Student: What surface does this binder cover? It is a 63-residue minibinder against a putative restriction endonuclease domain-containing protein from Actinomycetes.

Target: MSTQVSAEQYASWPEERCAGVEIVDGVAVDRPSASKRHNRLARILANALDAAAGPDWNADTDFDVRLQDVPLTNRRPDVTVYRAETIDLTPTRPDHVLLVVEVVSPGSETTDRVVKVNQYAKAGIPFYWRVEQAVTGVPVIYTYVLDPATRAYRDGEMFTGAINAAAPFSVTVDLGTV

Starting binder: MTKEEKLEILDKLLASGDLSIGVYAYLATLFYRGIENPESRETFLKAYDHAIRKYEERERRKQ

A model of the two together, with the target as the first chain:
């Protein structure tokens, strides 16, 4: 009999173990090691989004977003923009979230482009950004806006090297030196 | 106040610039979840789509 990870079992895990995985329909999936460039992109984006979002929203990196309790689905997006008043609520739930950002490395693109985008949309998260790292040159940023009826994303603005977004709020960030 | 009436208020705030498109979409998505009547759901979605498209057109003109 296959054993799925429940929310209760996950809560019993040491923090180090929780941080090293995501849970998809009760199945633990190892998180790939992040490069320095990946982590720097995430930090720069989180700082810019946090500064632009205003006092009602925070942007922070690398914490659990609980998409589903049973079977357990628990993601750790690179950046999450969430309601500031929920900072002490654990787990973070889709109703708390305005935007999820994923920084995609070469070699992991399929998961971030297909599986994650579908899961975030089904959870009802209004905005999704996918940041494609480049071996040379500058990052490319694809943005998406939720269609509430279909629970699927449609294309928003696209940026290269620098973001000058109007949605979810006005934000400008230079990524050309990352 | 009904979810439709709430969305009308949000539409006005978005149009006047008093509300960001992000907060508009966030709140509209939450309100939509609470609508069970099929005709009300369709009416809500039409208003939502119209507001988003109108906003996108306005931002495109600034380019």
């Amino acid at each position: 009999m296959s054993t799925q990870v429940s929310a209760e079992q996950y809560a019993s895990w040491p923090e180090e173990r929780c941080a090293g995985v995501e849970i998809v329909d009760g199945v633990a999936v190892d998180r790939p090691s992040a490069s320095k460039r990946h982590n720097r992109l995430a930090r720069i984006l989180a700082n810019a989004l946090d500064a632009a979002a205003g006092p009602d929203w925070n942007a922070d990196t690398d914490f659990d977003v609980r998409l589903q309790d049973v079977p357990l689905t628990n993601r750790r997006p690179d950046v999450t923009v969430y309601r500031a008043e929920t900072i002490d609520l654990t787990p973070t739930r889709p109703d708390h979230v305005l935007l999820v950002v994923e920084v995609v490395s070469p070699g992991s693109e399929t998961t971030d482009r297909v599986v994650k985008v579908n899961q975030y949309a089904k959870a009802g998260i209004p905005f999704y950004w996918r940041v494609e790292q480049a071996v040379t040159g500058v990052p490319v940023i694809y943005t998406y806006v939720l269609d509430p009826a279909t629970r699927a994303y449609r294309d928003g603005e696209m940026f290269t090297g620098a973001i000058n977004a109007a949605a979810p709020f006005s934000v400008t960030v230079d990524l050309g030196t990352v | 106040m009904t979810k439709e009436e709430k969305l009308e208020i949000l539409d006005k705030l978005l149009a006047s610039g008093d509300l960001s498109i992000g907060v508009y979409a966030y709140l509209a998505t939450l309100f939509y979840r609470g609508i069970e009547n099929p005709e009300s759901r369709e009416t809500f979605l039409k208003a939502y789509d119209h507001a988003i498209r109108k906003y996108e057109e306005r931002e495109r003109r600034k380019q």

Tutor: Mostly loops and strands, with nonpolar spots at target W57, F127, P148 and P168 and charges at D56, R83, D95, R151 and R154. The binder meets them mainly through its second and third helices. All structures and binding effects here are computed, not measured.

Student: Would E56->D, in the binder's third helix, tighten or loosen the predicted grip?

Tutor: Loosen it. Binder E56 forms a salt bridge with target R154. Aspartate keeps the charge but may be too short to reach, though the variant has no reliable pose to check.

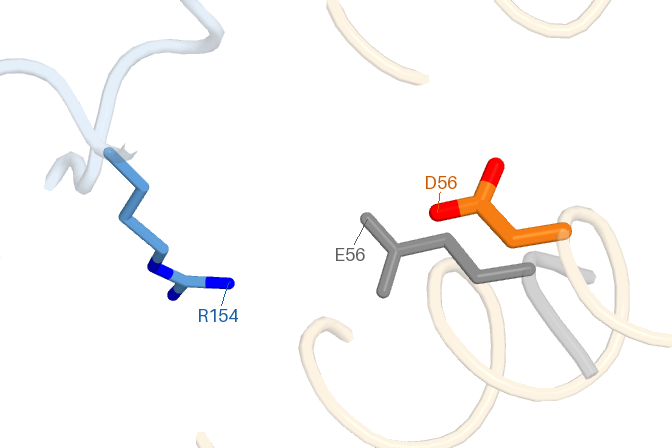
E56->D near target R154, with the old side chain gray, the new one orange and target residues blue. Only one of the repeated predictions is pictured each time, with dashes for its possible hydrogen bonds; some don't hold up in repeat predictions, and the text doesn't count them.

Student: Is the Y26->E variant expected to bind worse?

Tutor: Yes, far worse. From the second helix, Y26 rests against target W57, R83, D95, V97 and P126 and hydrogen-bonds to the D95 backbone. Glutamate yields no dependable pose, probably because it cannot replace the ring's broad packing.

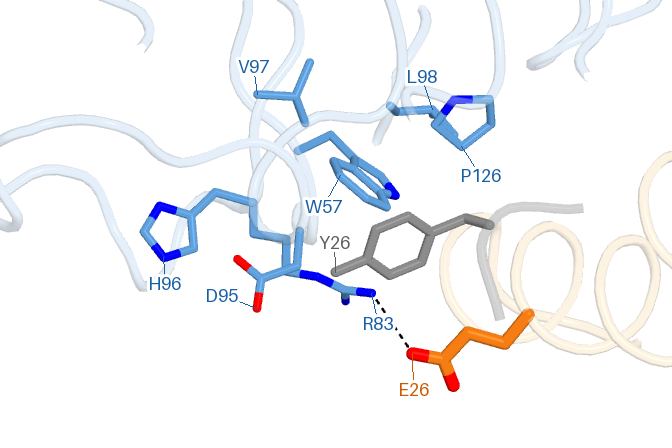
Y26->E among target W57, R83, D95, V97 and P126.

Student: Is Y48->F + E56->K predicted to strengthen or weaken binding?

Tutor: To weaken it greatly. Third-helix Y48 touches target P148 and hydrogen-bonds to the L146 backbone. Phenylalanine lacks the hydroxyl, while lysine reverses the charge that faced target R154. Either could be responsible, and the placement becomes uncertain.

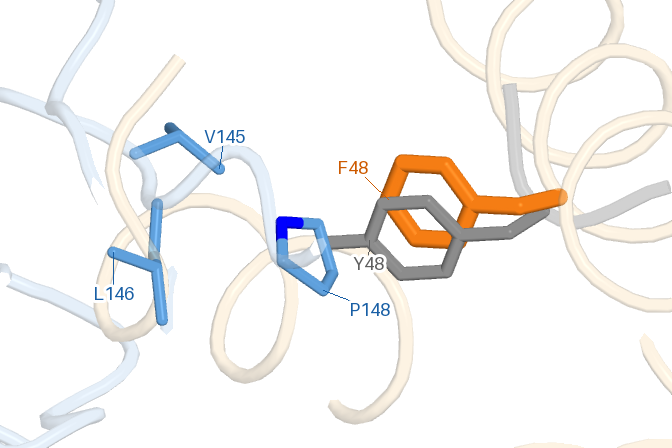
Y48->F laid onto the earlier pose, near target L146 and P148.

Student: Does R33->Y impair binding in the model?

Tutor: Yes, severely. Second-helix R33 makes a salt bridge with target D95 and a hydrogen bond to the A123 backbone, although it sits near positive R151. A rigid, uncharged ring may fit poorly here, but no trustworthy pose shows how.

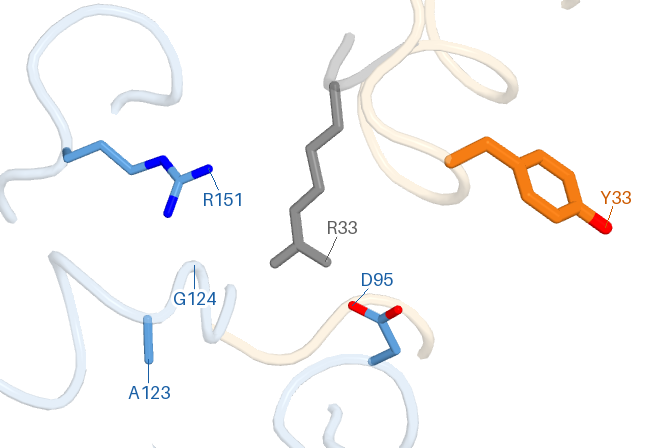
R33->Y laid onto the earlier pose, near target D95, A123 and R151.

Student: Would L45->Y tighten or loosen the modelled hold?

Tutor: Loosen it. L45, in the third helix, leans on target A149. Tyrosine may be too bulky there, which remains a guess without a clear pose.

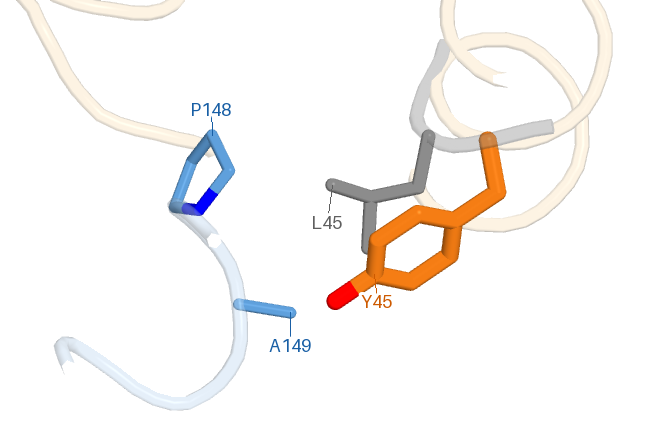
L45->Y laid onto the earlier pose, near target P148 and A149.

Student: Is I21->Y + L30->F + E56->L likely to bind worse?

Tutor: Yes, much worse, by prediction. Second-helix I21 touches target A167 and P168, and L30 touches D95. Both become larger rings, while leucine cannot keep the bridge to target R154. The variant finds no settled position, and the blame cannot be divided. The working design is still the starting one.

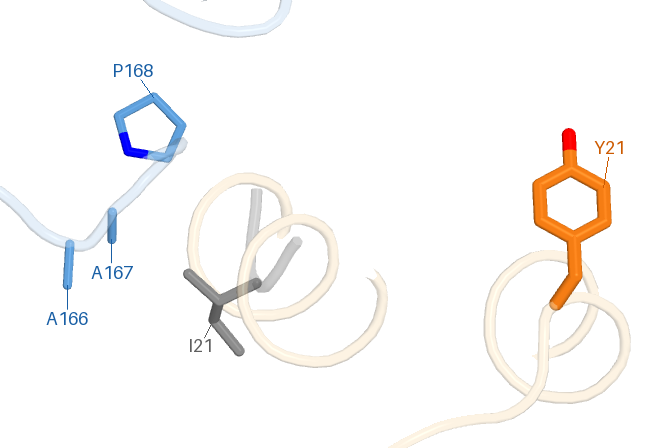
I21->Y laid onto the earlier pose, near target A166, A167 and P168.

Student: Is V23->D + A25->Y + K62->R predicted to strengthen or weaken binding?

Tutor: To strengthen it. In the second helix, V23 only grazes the target, whereas D23 hydrogen-bonds to its W57. A25 touches just target F127, while Y25 also reaches V145 and P148 and hydrogen-bonds to R154. Position 62 stays out of steady contact. The pose shifts, bringing binder A28 onto target P148 and T29 onto G124, while Y26 leaves V97 and P126. The new contacts plausibly help, though no change is tested alone. All three enter the working design.

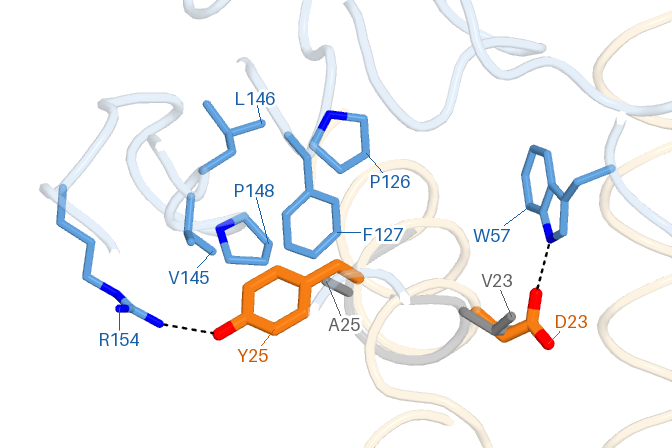
V23->D + A25->Y near target W57, F127, V145, P148 and R154.

Student: Does K3->A impair predicted binding?

Tutor: Yes. Neither side chain at this first-helix position steadily touches the target. Elsewhere, binder Y25 and A28 lose target P148, but I21 regains P168, so the contacts offer no clear explanation.

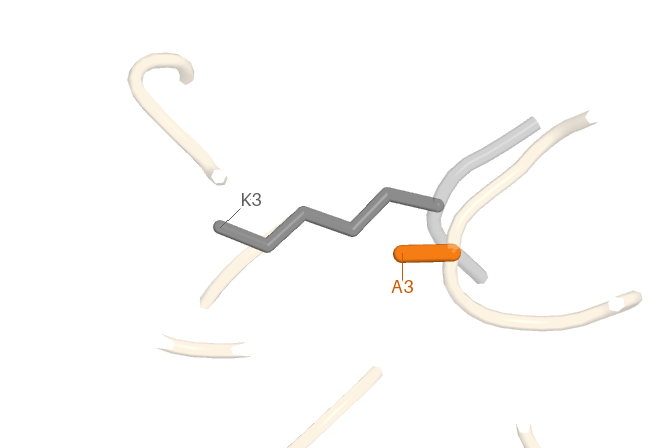
K3->A, with no target residue close enough to draw.

Student: Would E4->K + R33->I tighten or loosen the computed grip?

Tutor: Tighten it. Position 4, in the first helix, stays off the target. I33 gives up arginine's bonds to target D95 and A123 and lies against G124 and R151. Removing a positive charge beside R151 may help, but tyrosine removed it too, so compact, nonpolar shape probably matters. K4 could also contribute, and the working design takes both.

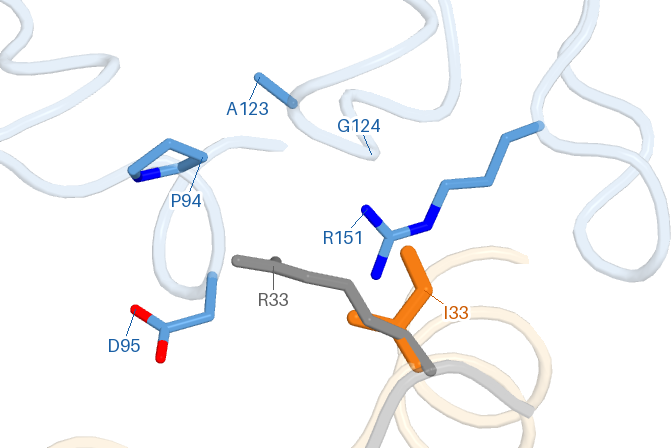
R33->I near target D95, A123, G124 and R151.

Student: Is the I33->Q variant expected to bind worse?

Tutor: Yes, worse. Glutamine still touches target R151 but loses G124, and binder T43 loses a hydrogen bond to target E85. Both side chains are neutral, which suggests that isoleucine's nonpolar packing is useful in itself.

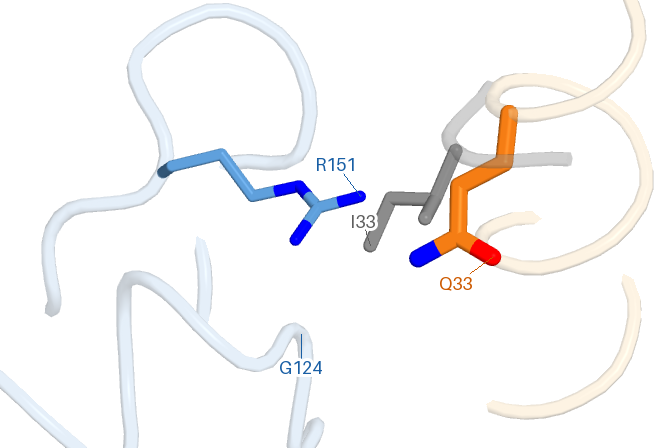
I33->Q beside target G124 and R151.

Student: Is D23->N + L30->D predicted to strengthen or weaken binding?

Tutor: To weaken it sharply. N23 keeps the hydrogen bond to target W57 and replaces a like-charge encounter with target D56 by another hydrogen bond. D30, however, loses leucine's contact with target D95 and may be repelled by it. That makes D30 the likelier culprit, although it is not isolated.

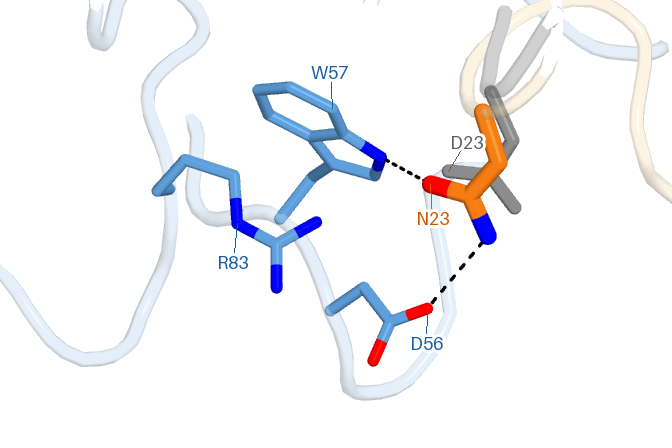
D23->N near target D56, W57 and R83.

Student: Does Y26->D impair modelled binding?

Tutor: Yes, badly. In the working design, Y26 lies against target W57 and R83, and with aspartate no convincing pose remains. As with glutamate, a small acid seems a poor substitute for the ring.

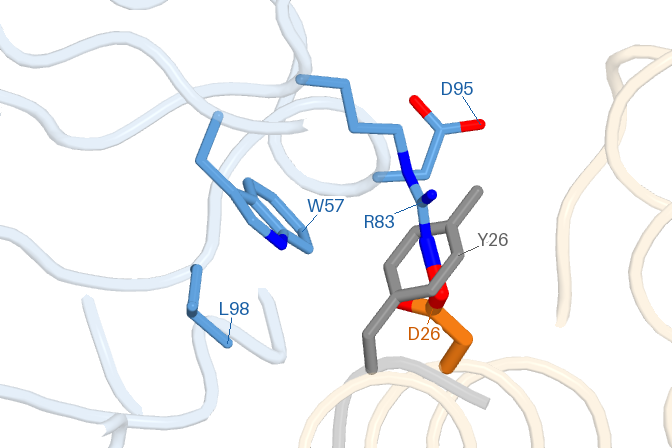
Y26->D near target W57, R83, D95 and L98.

Student: Would G22->L + E39->N tighten or loosen the predicted hold?

Tutor: Loosen it considerably. Second-helix G22 makes a backbone-to-backbone hydrogen bond with target P168, and third-helix E39 touches target L89. Such a close backbone approach may leave no room for leucine, but the pose is unresolved and N39 could share the blame.

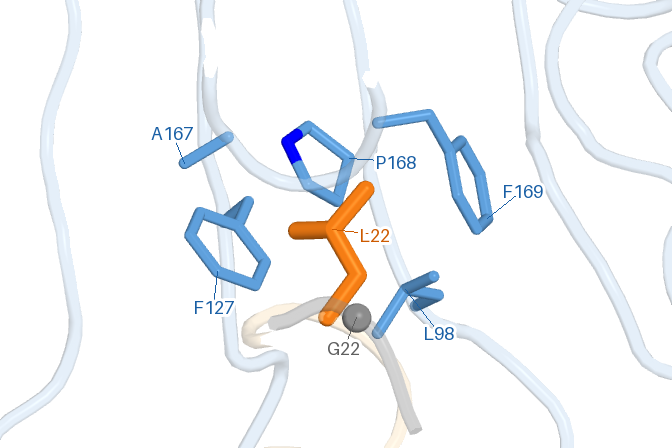
G22->L laid onto the earlier pose, near target F127, A167 and P168.

Student: Is S20->Q + T43->R expected to bind worse?

Tutor: Yes, far worse. Loop residue S20 has no steady contact by now, and Q20 reaches target F169 and the A53 backbone. But third-helix T43 touches target R83 and hydrogen-bonds to E85, and R43 does neither. The binder shifts, taking L30 off target D95. New contacts apparently need not repay a disturbed fit.

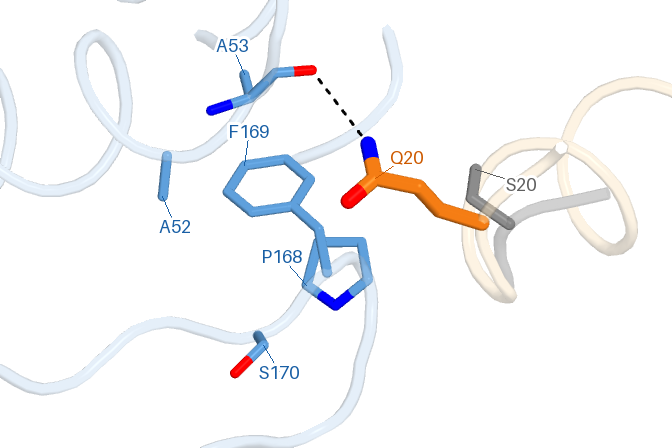
S20->Q near target A53, P168 and F169.

Student: Is D11->E + I33->R + I52->V predicted to strengthen or weaken binding?

Tutor: To weaken it markedly. Binder positions 11 and 52 have no lasting target contact before or after. R33 trades isoleucine's packing for the salt bridge to target D95 and a hydrogen bond to the G124 backbone, and the pose moves. Its charge again lies beside target R151, a plausible cost, though the other changes may matter too.

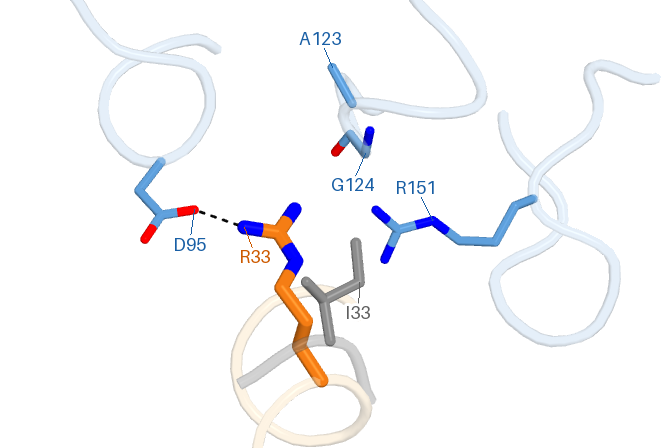
I33->R near target D95, G124 and R151.

Student: Does I21->V + Y32->F + A47->R impair computed binding?

Tutor: Yes, heavily. V21 keeps target A167, while second-helix F32 keeps P148 but loses A149. Third-helix A47 hardly meets the target, whereas R47 forms salt bridges with its D56 and E85 but sits close to positive R83. Binder T43 also loses its bond to E85. These costs may outweigh the bridges, though no single cause emerges.

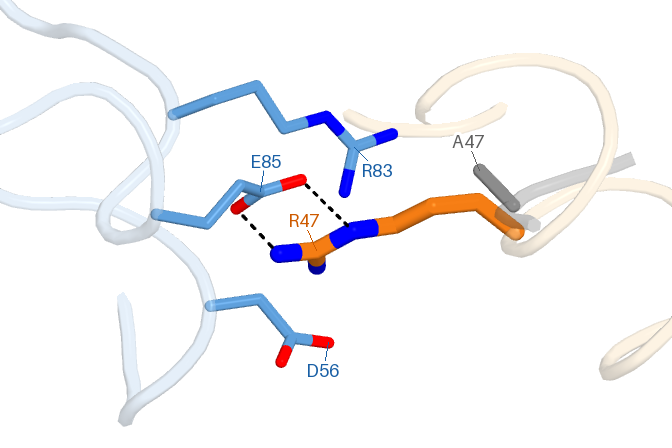
A47->R near target D56, R83 and E85.

Student: Would I35->K tighten or loosen the predicted grip?

Tutor: Tighten it greatly. Second-helix I35 merely brushes target D95, and K35 has no steady contact, so the effect looks indirect. Binder Y25 regains target P148, and Y26 recovers its packing and backbone hydrogen bond with D95, while E39 and S40 lose some contacts. Distant attraction to D95 is possible, but the contacts don't establish it. K35 joins the working design.

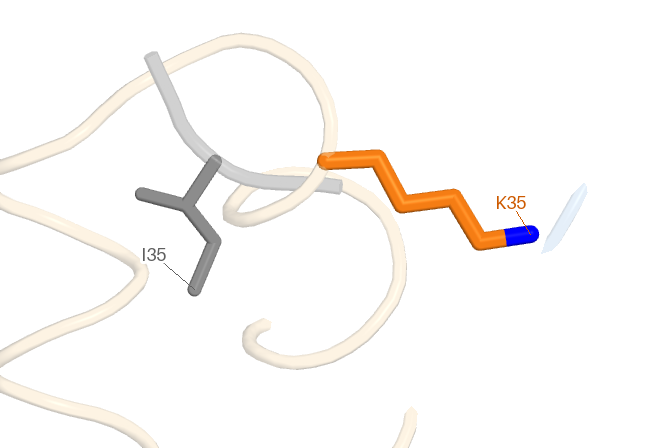
I35->K, with the old binder laid onto the new pose and no target residue close enough to draw.

Student: Is G22->F + T29->W + E39->N expected to bind worse?

Tutor: Yes, much worse. G22 bonds to the backbone of target P168, second-helix T29 nestles against G124 and L146, and E39 only skims D95. Large rings at two closely fitted positions probably push the helix away, but there is no credible pose and no change is isolated.

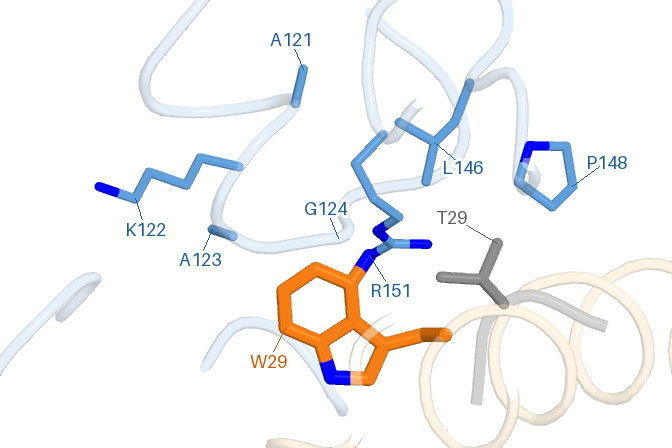
T29->W laid onto the earlier pose, near target G124, L146 and P148.

Student: Which design comes out best overall?

Tutor: The one carrying E4->K + V23->D + A25->Y + R33->I + I35->K + K62->R. It is predicted to bind far better than the start, with a confidently modelled interface.

Final binder: MTKKEKLEILDKLLASGDLSIGDYYYLATLFYIGKENPESRETFLKAYDHAIRKYEERERRRQ

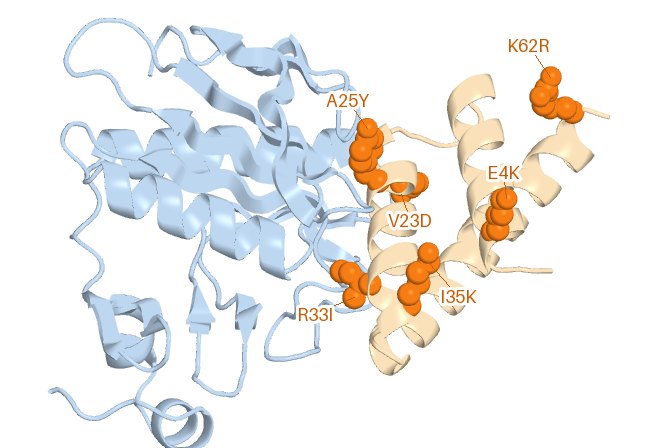
The final complex, with the target pale blue, the binder pale orange and side chains that differ from the start as orange spheres.

Student: So what does this target want from a binder?

Tutor: The predictions favor an interface carried by the second helix. They keep tyrosine at 26 against target W57, R83 and D95, and prefer compact, nonpolar isoleucine at 33 beside target R151. On evidence from combined changes, they also favor tyrosine at 25 across target F127, V145 and P148, a hydrogen-bonding residue at 23 for W57, glycine at 22 against P168, and leucine at 30 on D95. Binder I21, A28, T29 and Y32 extend the packing, and third-helix H50 and K54 pair with target D56. Lysine is strongly preferred to isoleucine at 35, despite making no steady contact.

They disfavor acids at 26, tyrosine or glutamine at 33 and, less certainly, an acid at 30 or bulk at 22 and 29. Be wary of adding arginine beside the target's own arginines, since here an extra salt bridge does not ensure better predicted binding.